# Editing a minibinder against a bacterial PUA-like domain protein

The target is a bacterial rRNA small subunit methyltransferase F RNA-binding PUA-like domain-containing protein, possibly just one domain of it.

Target sequence: MSLDWLKSSERETALFALADRFGIPVSAFDGYALYKKGDHISAVRSEAVEADALLHAQEGGIPLLKTGKGGVSKPATAGILVFGVHATKAVADLSSNDLKGLAEGRSLPAGEGKGYVIVRVDGVVAGMALLRDGRMVGQIPKWVTENLKMSGRESFATEG

Starting binder sequence: EEEEEEEEKEEDRELLIILIFLSPEEMRRFVKRNRITESFVRRKVKRQHGKYSSALELFRAVV

The predicted pose of the binder on its target:
Amino acid sequence: MSLDWLKSSERETALFALADRFGIPVSAFDGYALYKKGDHISAVRSEAVEADALLHAQEGGIPLLKTGKGGVSKPATAGILVFGVHATKAVADLSSNDLKGLAEGRSLPAGEGKGYVIVRVDGVVAGMALLRDGRMVGQIPKWVTENLKMSGRESFATEG
Amino acid sequence: EEEEEEEEKEEDRELLIILIFLSPEEMRRFVKRNRITESFVRRKVKRQHGKYSSALELFRAVV
């Protein structure tokens, strides 16, 4: 039994979307094999494809993209958290307070720009956000903000 | 509240999946950057009712 692995052309198309938007080099994915499950494209390490049934039972892999109609439509947060360290563009450097606002579901004023951006705080990728109509709406995992809290004192804002 | 709890569980699942599939060196860098501790991983595995316990085993072996 095998996963639905991407053909070379499908792999190139998927990784090109990430390179085009974020500047993440295709080489950042060397050592990873990509596969389709439903409308998601996910990554596993190449050696893990020889792993036991645990990977199959748990849907294994790091989600990279959710493919919509007509091609790639949305980066997945997990993939951004792993591979976004390599990004050279479409990065928003925010304060800890702004990050917490996004994590609480508040929109932030954003300048010009459209589409997804990587959210970074003090050089650490924290998730992503969608820029639309002068606003930024985040996709920030709760564990990210919990971890900032555990690592030291933090500014805490209850409103945007 | 229930919607927030479900989203948090899915996010925690994704973290544990990341830890399982990173190489040892990638894991060390990732956990250092994100300041992830063993107790943090243990709590997340517990919230998943023991699923993905391999993440904790790998963390202990690698970090």
């Amino acid at each position: 039994m095998s996963l639905d692995w991407l053909k070379s052309s499908e792999r190139e198309t998927a990784l090109f979307a990430l390179a085009d938007r974020f500047g993440i080099p295709v080489s950042a994915f060397d050592g990873y094999a990509l596969y389709k499950k439903g409308d998601h494209i996910s990554a596993v390490r190449s050696e893990a494809v020889e792993a036991d049934a645990l990977l199959h039972a748990q849907e294994g892999g790091i989600p990279l993209l959710k493919t919509g109609k007509g091609g790639v439509s949305k980066p997945a947060t997990a993939g951004i958290l792993v591979f976004g360290v390599h990004a050279t563009k479409a990065v928003a450097d925010l304060s800890s307070n702004d990050l917490k606002g996004l994590a609480e579901g508040r929109s932030l004023p954003a300048g010009e720009g459209k589409g997804y951006v990587i959210v970074r705080v003090d050089g650490v990728v924290a998730g992503m956000a969608l820029l639309r109509d002068g606003r930024m709406v985040g996709q920030i995992p709760k564990w990210v903000t919990e971890n900032l809290k555990m690592s030291g004192r933090e500014s805490f804002a209850t409103e945007g | 509240e229930e919607e927030e709890e479900e989203e948090e569980k899915e996010e925690d699942r994704e973290l544990l999946i990341i830890l399982i599939f990173l190489s040892p060196e990638e894991m060390r860098r990732f956990v250092k950057r994100n300041r992830i501790t063993e107790s943090f991983v243990r709590r997340k595995v517990k919230r998943q009712h023991g699923k993905y316990s391999s993440a904790l085993e790998l963390f202990r072996a690698v970090v």

All structures and binding outcomes here come from computation, and none has been measured.

## Round 1: p.Asp12Leu and p.Arg43Ile

Problem: Binder Asp12 in helix 1 grazes target Trp143, and binder Arg43 in helix 3 rests against target Met150. What happens when both become hydrophobic?

Solution: The variant is predicted to bind worse, so the starting design remains the reference. Ile43 still meets target Met150, but Leu12 finds no lasting partner, and binder Arg35 loses its backbone hydrogen bond to target Asn147. The added hydrophobic surface apparently buys no new packing.

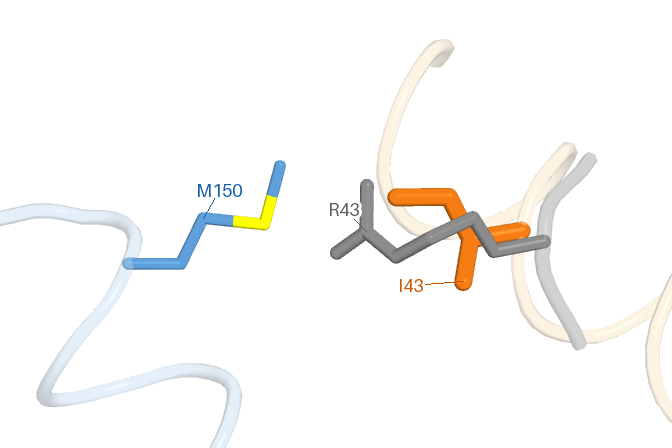
The p.Arg43Ile edit beside target Met150, with the old side chain gray, the new one orange and target residues blue. In every panel, a dashed line is a polar contact in that particular model; only those that persist from model to model count as bonds in the text.

## Round 2: p.Asn34Tyr

Problem: Binder Asn34 in helix 2 makes a backbone hydrogen bond to target Asn147. How does tyrosine fare there?

Solution: Predicted binding improves, and this variant becomes the reference. Tyr34 keeps that bond, nestles against target Val124, Trp143 and Val144, and hydrogen-bonds to the backbone of target Val125. Its ring probably fills a hydrophobic pocket while its hydroxyl reaches a polar partner.

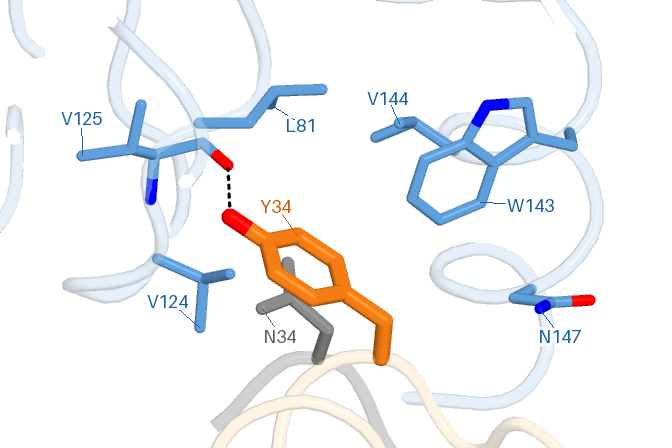
The p.Asn34Tyr edit among target Val124, Val125, Trp143, Val144 and Asn147.

## Round 3: p.Glu26Asp, p.Tyr34Leu and p.Lys44Pro

Problem: Binder Glu26 in helix 2 hydrogen-bonds to target Tyr32 and pairs with target Arg45. Binder Tyr34 occupies its pocket, and binder Lys44 in helix 3 brushes target Trp143. What do these three replacements do?

Solution: The design is predicted to bind far worse and is dropped. It cannot be placed reliably on the target, so its contacts are unknown. A shorter acid, a missing ring and a helix-breaking proline could each contribute.

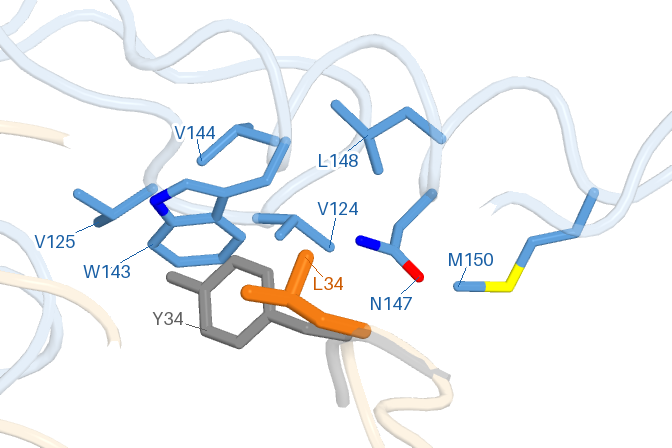
The p.Tyr34Leu edit with target Val124, Val125, Trp143 and Val144.

## Round 4: p.Glu14Asp and p.Ile20Arg

Problem: In helix 1, binder Glu14 touches target Ala78, and binder Ile20 touches target His56. What follows from shortening one and charging the other?

Solution: The pair is predicted to bind better and is carried forward. Asp14 keeps target Ala78, while Arg20 keeps target His56 and adds a salt bridge to target Glu59. That charge pairing is a plausible cause, though neither edit is tested alone.

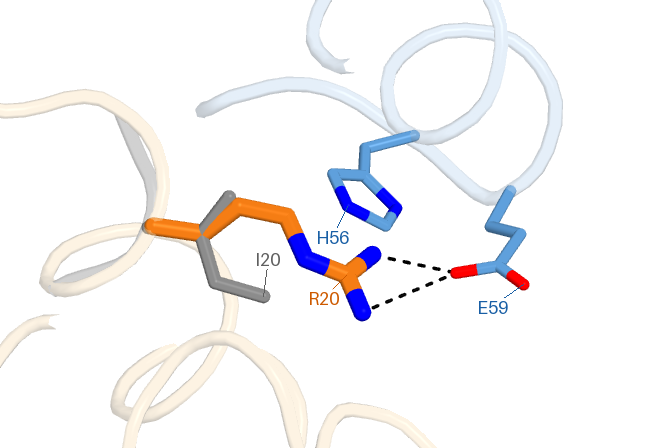
The p.Ile20Arg edit near target His56 and Glu59.

## Round 5: p.Lys44Ala

Problem: Binder Lys44 only skims target Trp143. Does trimming it to alanine matter?

Solution: Binding is predicted to be worse, and the reference stands. Ala44 has no persistent target contact, and binder Arg35 slips off target Met150. Lysine's length or charge may help, but so faint a contact explains little.

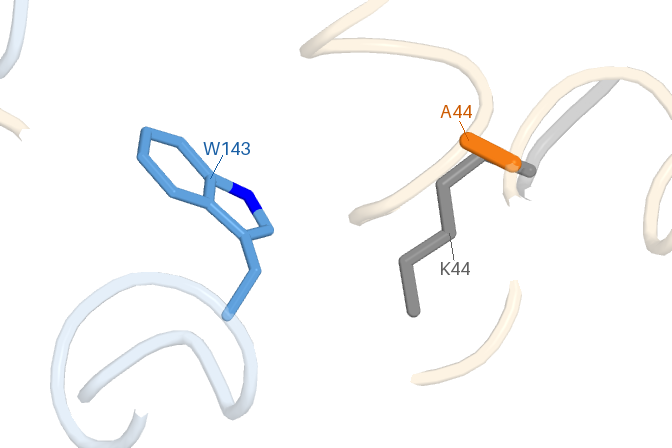
The p.Lys44Ala edit near target Trp143.

## Round 6: p.Asp14Glu and p.Tyr34Asn

Problem: Binder Asp14 lies against target Ala78, and binder Tyr34 against target Val124, Trp143 and Val144. What if both revert to their starting residues?

Solution: This variant is predicted to bind far worse and is discarded. Glu14 hardly reaches target Ala78, Asn34 retains only the backbone bond to target Asn147, and binder Ile17 and Ile18 lose target Ile62. Given round 2, the emptied pocket is the likeliest cause.

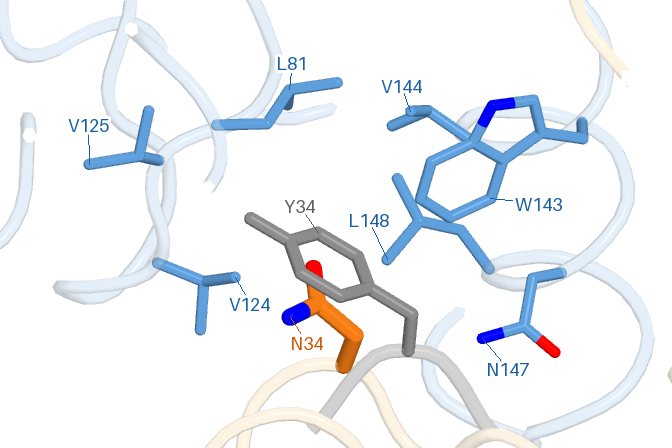
The p.Tyr34Asn edit among target Val124, Val125, Trp143 and Asn147.

## Round 7: p.Phe40Thr and p.Ser54Tyr

Problem: Binder Phe40 in helix 3 leans on target Trp143 and Asn147, while binder Ser54 in helix 4 grazes target His56. What comes of removing one ring and adding another?

Solution: The result is worse predicted binding, so neither edit is kept. Thr40 scarcely meets target Asn147. Tyr54 reaches target Leu55, but binder Arg20 and Phe21 lose target His56. The new ring may displace them, or threonine may give too little in return for the lost packing.

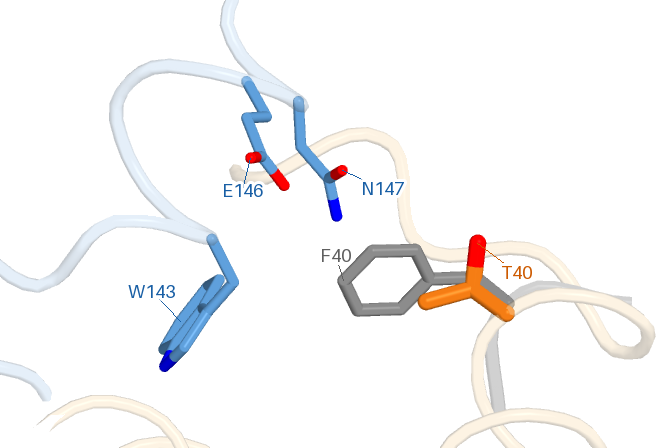
The p.Phe40Thr edit near target Trp143, Glu146 and Asn147.

## Round 8: p.Leu15Val, p.Leu22Glu and p.Ile36Ser

Problem: Binder Leu15 in helix 1 and Ile36 in a loop both contact target Trp143. Binder Leu22, in another loop, contacts target Val82. How do smaller or polar residues compare?

Solution: They are predicted to bind far worse, with no dependable placement, and the reference is unchanged. Weakening three hydrophobic contacts at once probably undermines the interface, or the binder's own fold.

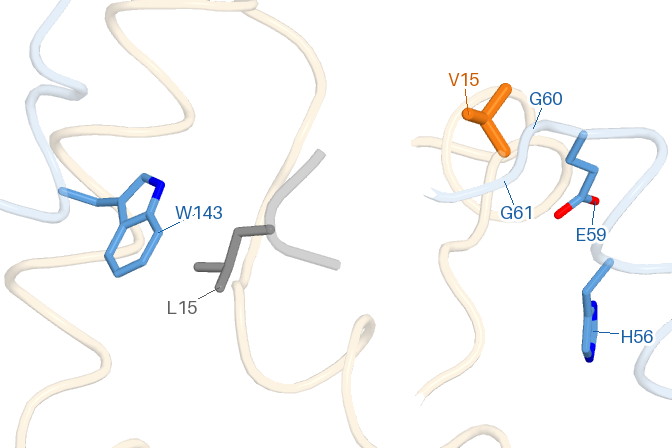
The p.Leu15Val edit, overlaid on the reference's pose, with target Trp143, His56 and Glu59.

## Round 9: p.Glu4Leu, p.Leu15Gln and p.Arg20Met

Problem: Along helix 1, binder Glu4 brushes target Lys142, binder Leu15 meets target Trp143, and binder Arg20 engages target His56 and Glu59. What does rearranging this helix's polarity do?

Solution: Predicted binding becomes far worse, and the edits are set aside. Leu4 has no stable partner, Gln15 still meets target Trp143, and Met20 only skims target Ala48 and Val49. Both the lost salt bridge and a polar amide against tryptophan could be costly.

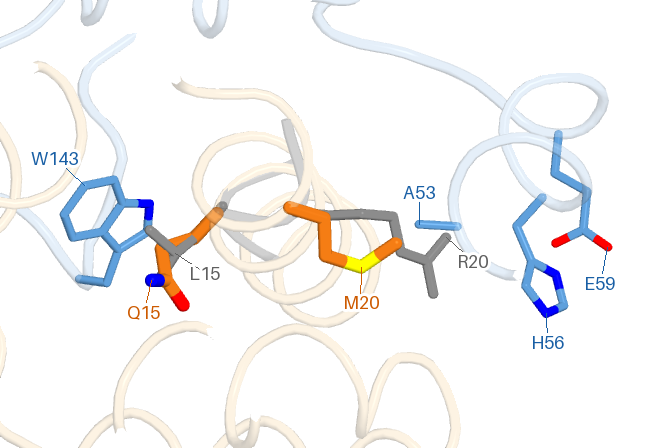
The p.Arg20Met and p.Leu15Gln edits with target His56, Glu59 and Trp143.

## Round 10: p.Phe21Thr, p.Ser23Pro and p.Phe40Asn

Problem: Binder Phe21 in helix 1 covers target Val44, His56, Ala57, Gly61 and Ile62. Binder Ser23, in the following loop, grazes target Arg45, and binder Phe40 touches target Trp143 and Asn147. What happens without both rings and with a proline?

Solution: The variant is predicted to bind better and becomes the reference. Thr21 keeps only target Ile62, Pro23 settles against target Arg45, and Asn40 hydrogen-bonds to target Asn147. Binder Arg35 regains its backbone bond there, and binder Lys44 closes on target Trp143, although binder Glu26 loses its salt bridge. New hydrogen bonds and a stiffer loop may outweigh the losses, but the credit cannot be divided.

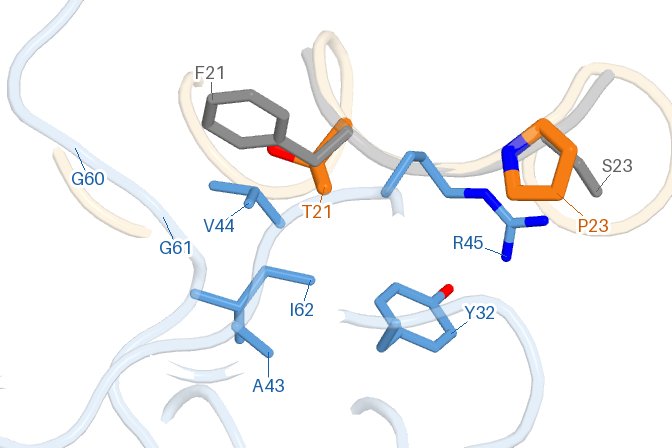
The p.Phe21Thr and p.Ser23Pro edits near target Val44, Arg45, Gly61 and Ile62.

## Round 11: p.Tyr34Phe and p.Lys44Glu

Problem: Binder Tyr34 sits against target Leu81, Val124 and Trp143 and bonds to the backbone of target Val125. Binder Lys44 rests on target Trp143. What do removing a hydroxyl and reversing a charge do?

Solution: The design is predicted to bind far worse and is not retained. Phe34 fills the pocket but lacks the bond to target Val125, Glu44 loses contact, and binder Glu8 and Glu11 lose their links to target Lys142. The hydroxyl may matter, though repulsion between Glu44 and target Glu146 is also possible.

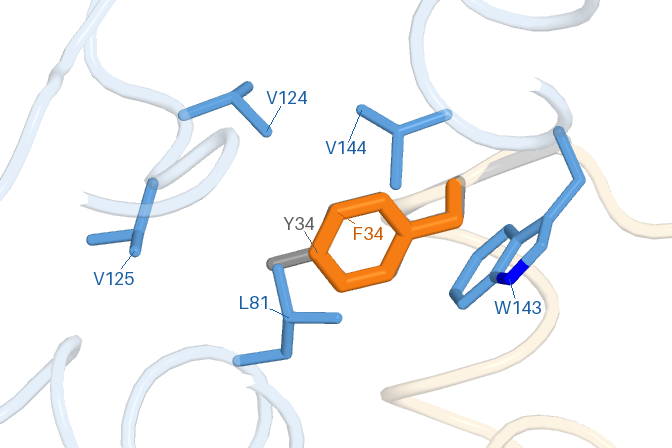
The p.Tyr34Phe edit among target Leu81, Val124, Val125, Trp143 and Val144.

## Round 12: p.Glu10Tyr

Problem: Binder Glu10 in helix 1 only just reaches target Lys66. What does tyrosine do here?

Solution: Predicted binding is about the same, and the reference stays. Tyr10 makes no lasting contact, suggesting that this position contributes little.

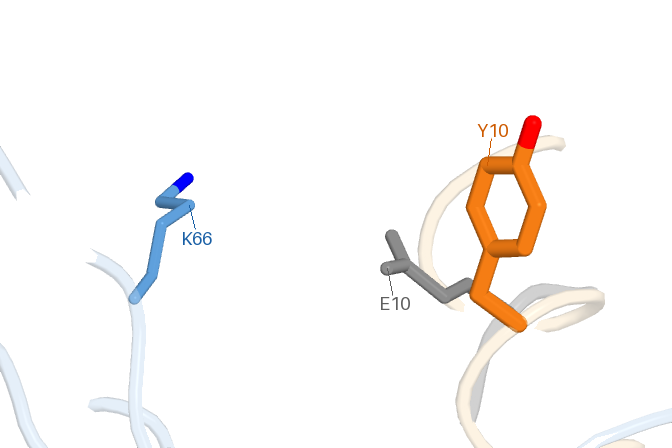
The p.Glu10Tyr edit near target Lys66.

## Round 13: p.Glu25Ser and p.Val45Ile

Problem: Binder Glu25 in helix 2 and Val45 in helix 3 have no regular target contacts. Does replacing them matter?

Solution: Binding is predicted to be essentially unchanged, and the edits are not adopted. Neither new residue engages the target, which probably explains the indifference.

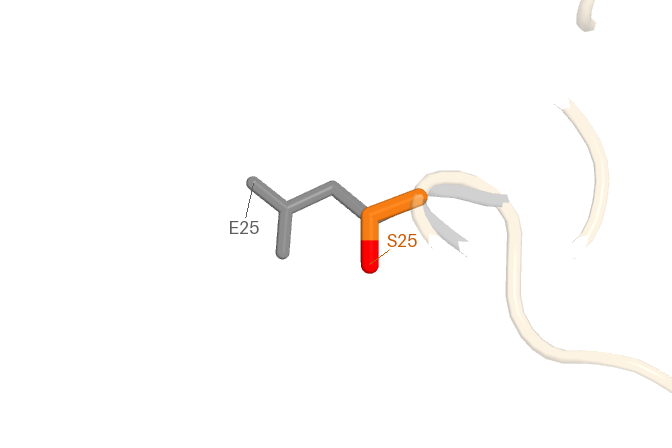
The p.Glu25Ser edit, with no target residue close enough to draw.

## Round 14: p.Asp14Met and p.Lys44Gln

Problem: Binder Asp14 contacts target Pro63 and Ala78, and binder Lys44 contacts target Trp143. How do uncharged replacements fare?

Solution: The variant is predicted to bind worse, leaving the reference in place. Met14 spreads over target Thr77, Ala78 and Pro141, but Gln44 loses contact and binder Ile18 leaves target Ile62. Methionine may shift helix 1, although round 5 suggests that losing the lysine could be enough.

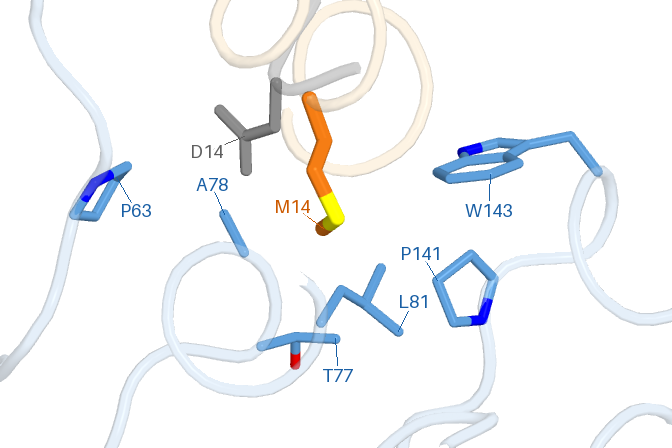
The p.Asp14Met edit near target Pro63, Thr77, Ala78 and Pro141.

## Round 15: p.Leu22Trp, p.Arg33Tyr and p.Arg35His

Problem: Binder Leu22 now grazes target Tyr32, Ile62 and Val82. Binder Arg33 in helix 2 touches target Val124, and binder Arg35, in the next loop, engages target Asn147 and Ser151. What do three aromatic replacements bring?

Solution: Far worse binding is predicted, so none is kept. Trp22 meets target Val82, and Tyr33 contacts target Val121, Asp122 and Val124, hydrogen-bonding to the aspartate. His35 keeps the backbone bond but loses target Ser151, while binder Pro23 leaves target Arg45. The contacts do not clearly explain so large a drop.

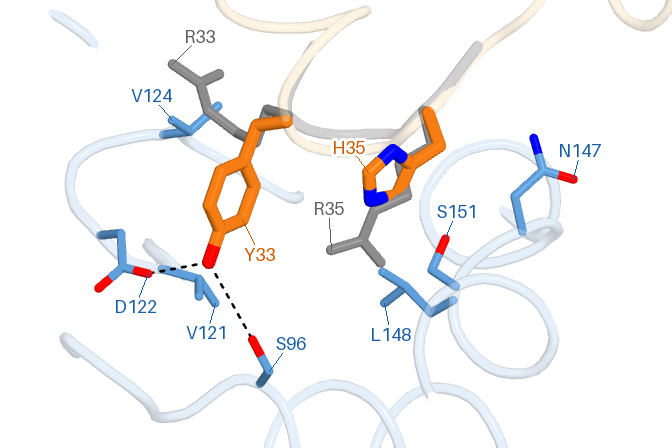
The p.Arg33Tyr and p.Arg35His edits, with the old binder overlaid on the new pose, near target Asp122, Val124, Asn147 and Ser151.

## Round 16: p.Glu1Met, p.Arg29Pro and p.Arg60Leu

Problem: Binder Glu1 at the N-terminus, Arg29 in helix 2 and Arg60 in helix 4 make no sustained target contacts. What does removing their charges do?

Solution: Predicted binding holds roughly level, and the reference remains. The new residues also stay clear of the target, which likely explains why even a helical proline is tolerated.

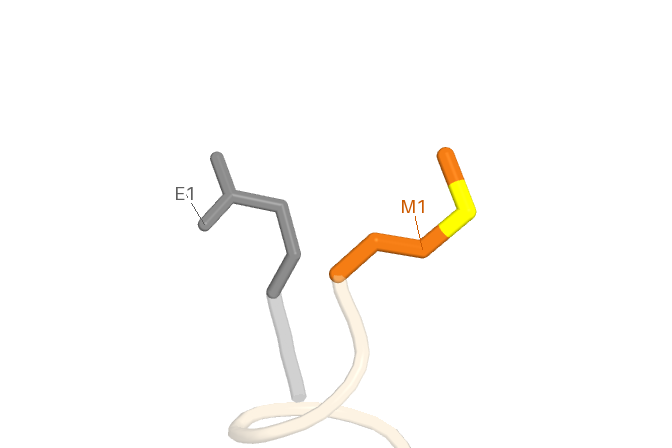
The p.Glu1Met edit, with no target residue near enough to show.

## The resulting design

The best design is that of round 10, carrying p.Glu14Asp, p.Ile20Arg, p.Phe21Thr, p.Ser23Pro, p.Asn34Tyr and p.Phe40Asn. It is predicted to bind far better than the start, with a confidently modelled interface.

Final binder sequence: EEEEEEEEKEEDRDLLIILRTLPPEEMRRFVKRYRITESNVRRKVKRQHGKYSSALELFRAVV

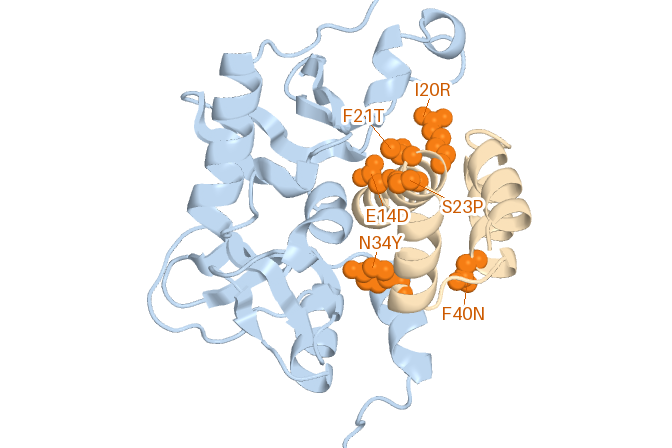
The whole final complex, with the target pale blue, the binder pale orange and side chains that differ from the start as orange spheres.

## What this target wants

The predictions most clearly favor tyrosine at binder position 34, with its ring against target Leu81, Val124 and Trp143 and a hydrogen bond to the backbone of target Val125. Around it, they favor hydrophobic side chains: binder Leu15, Phe30 and Ile36 on target Trp143, and binder Ile17 and Ile18 on target Ile62.

At the edges, they favor lysine at binder position 44. On the evidence of combined edits only, they also favor binder Asp14 by target Ala78, Arg20 (finally bonded to the backbone of target Gly60), a small Thr21, Pro23 against target Arg45, and Asn40 bonded to target Asn147.

The predictions argue against replacing binder Tyr34 or Lys44, shrinking the hydrophobic contacts around target Trp143, or adding bulk at binder positions 22, 33 and 35 together. Edits at binder positions 1, 10, 25, 29, 45 and 60 make little predicted difference.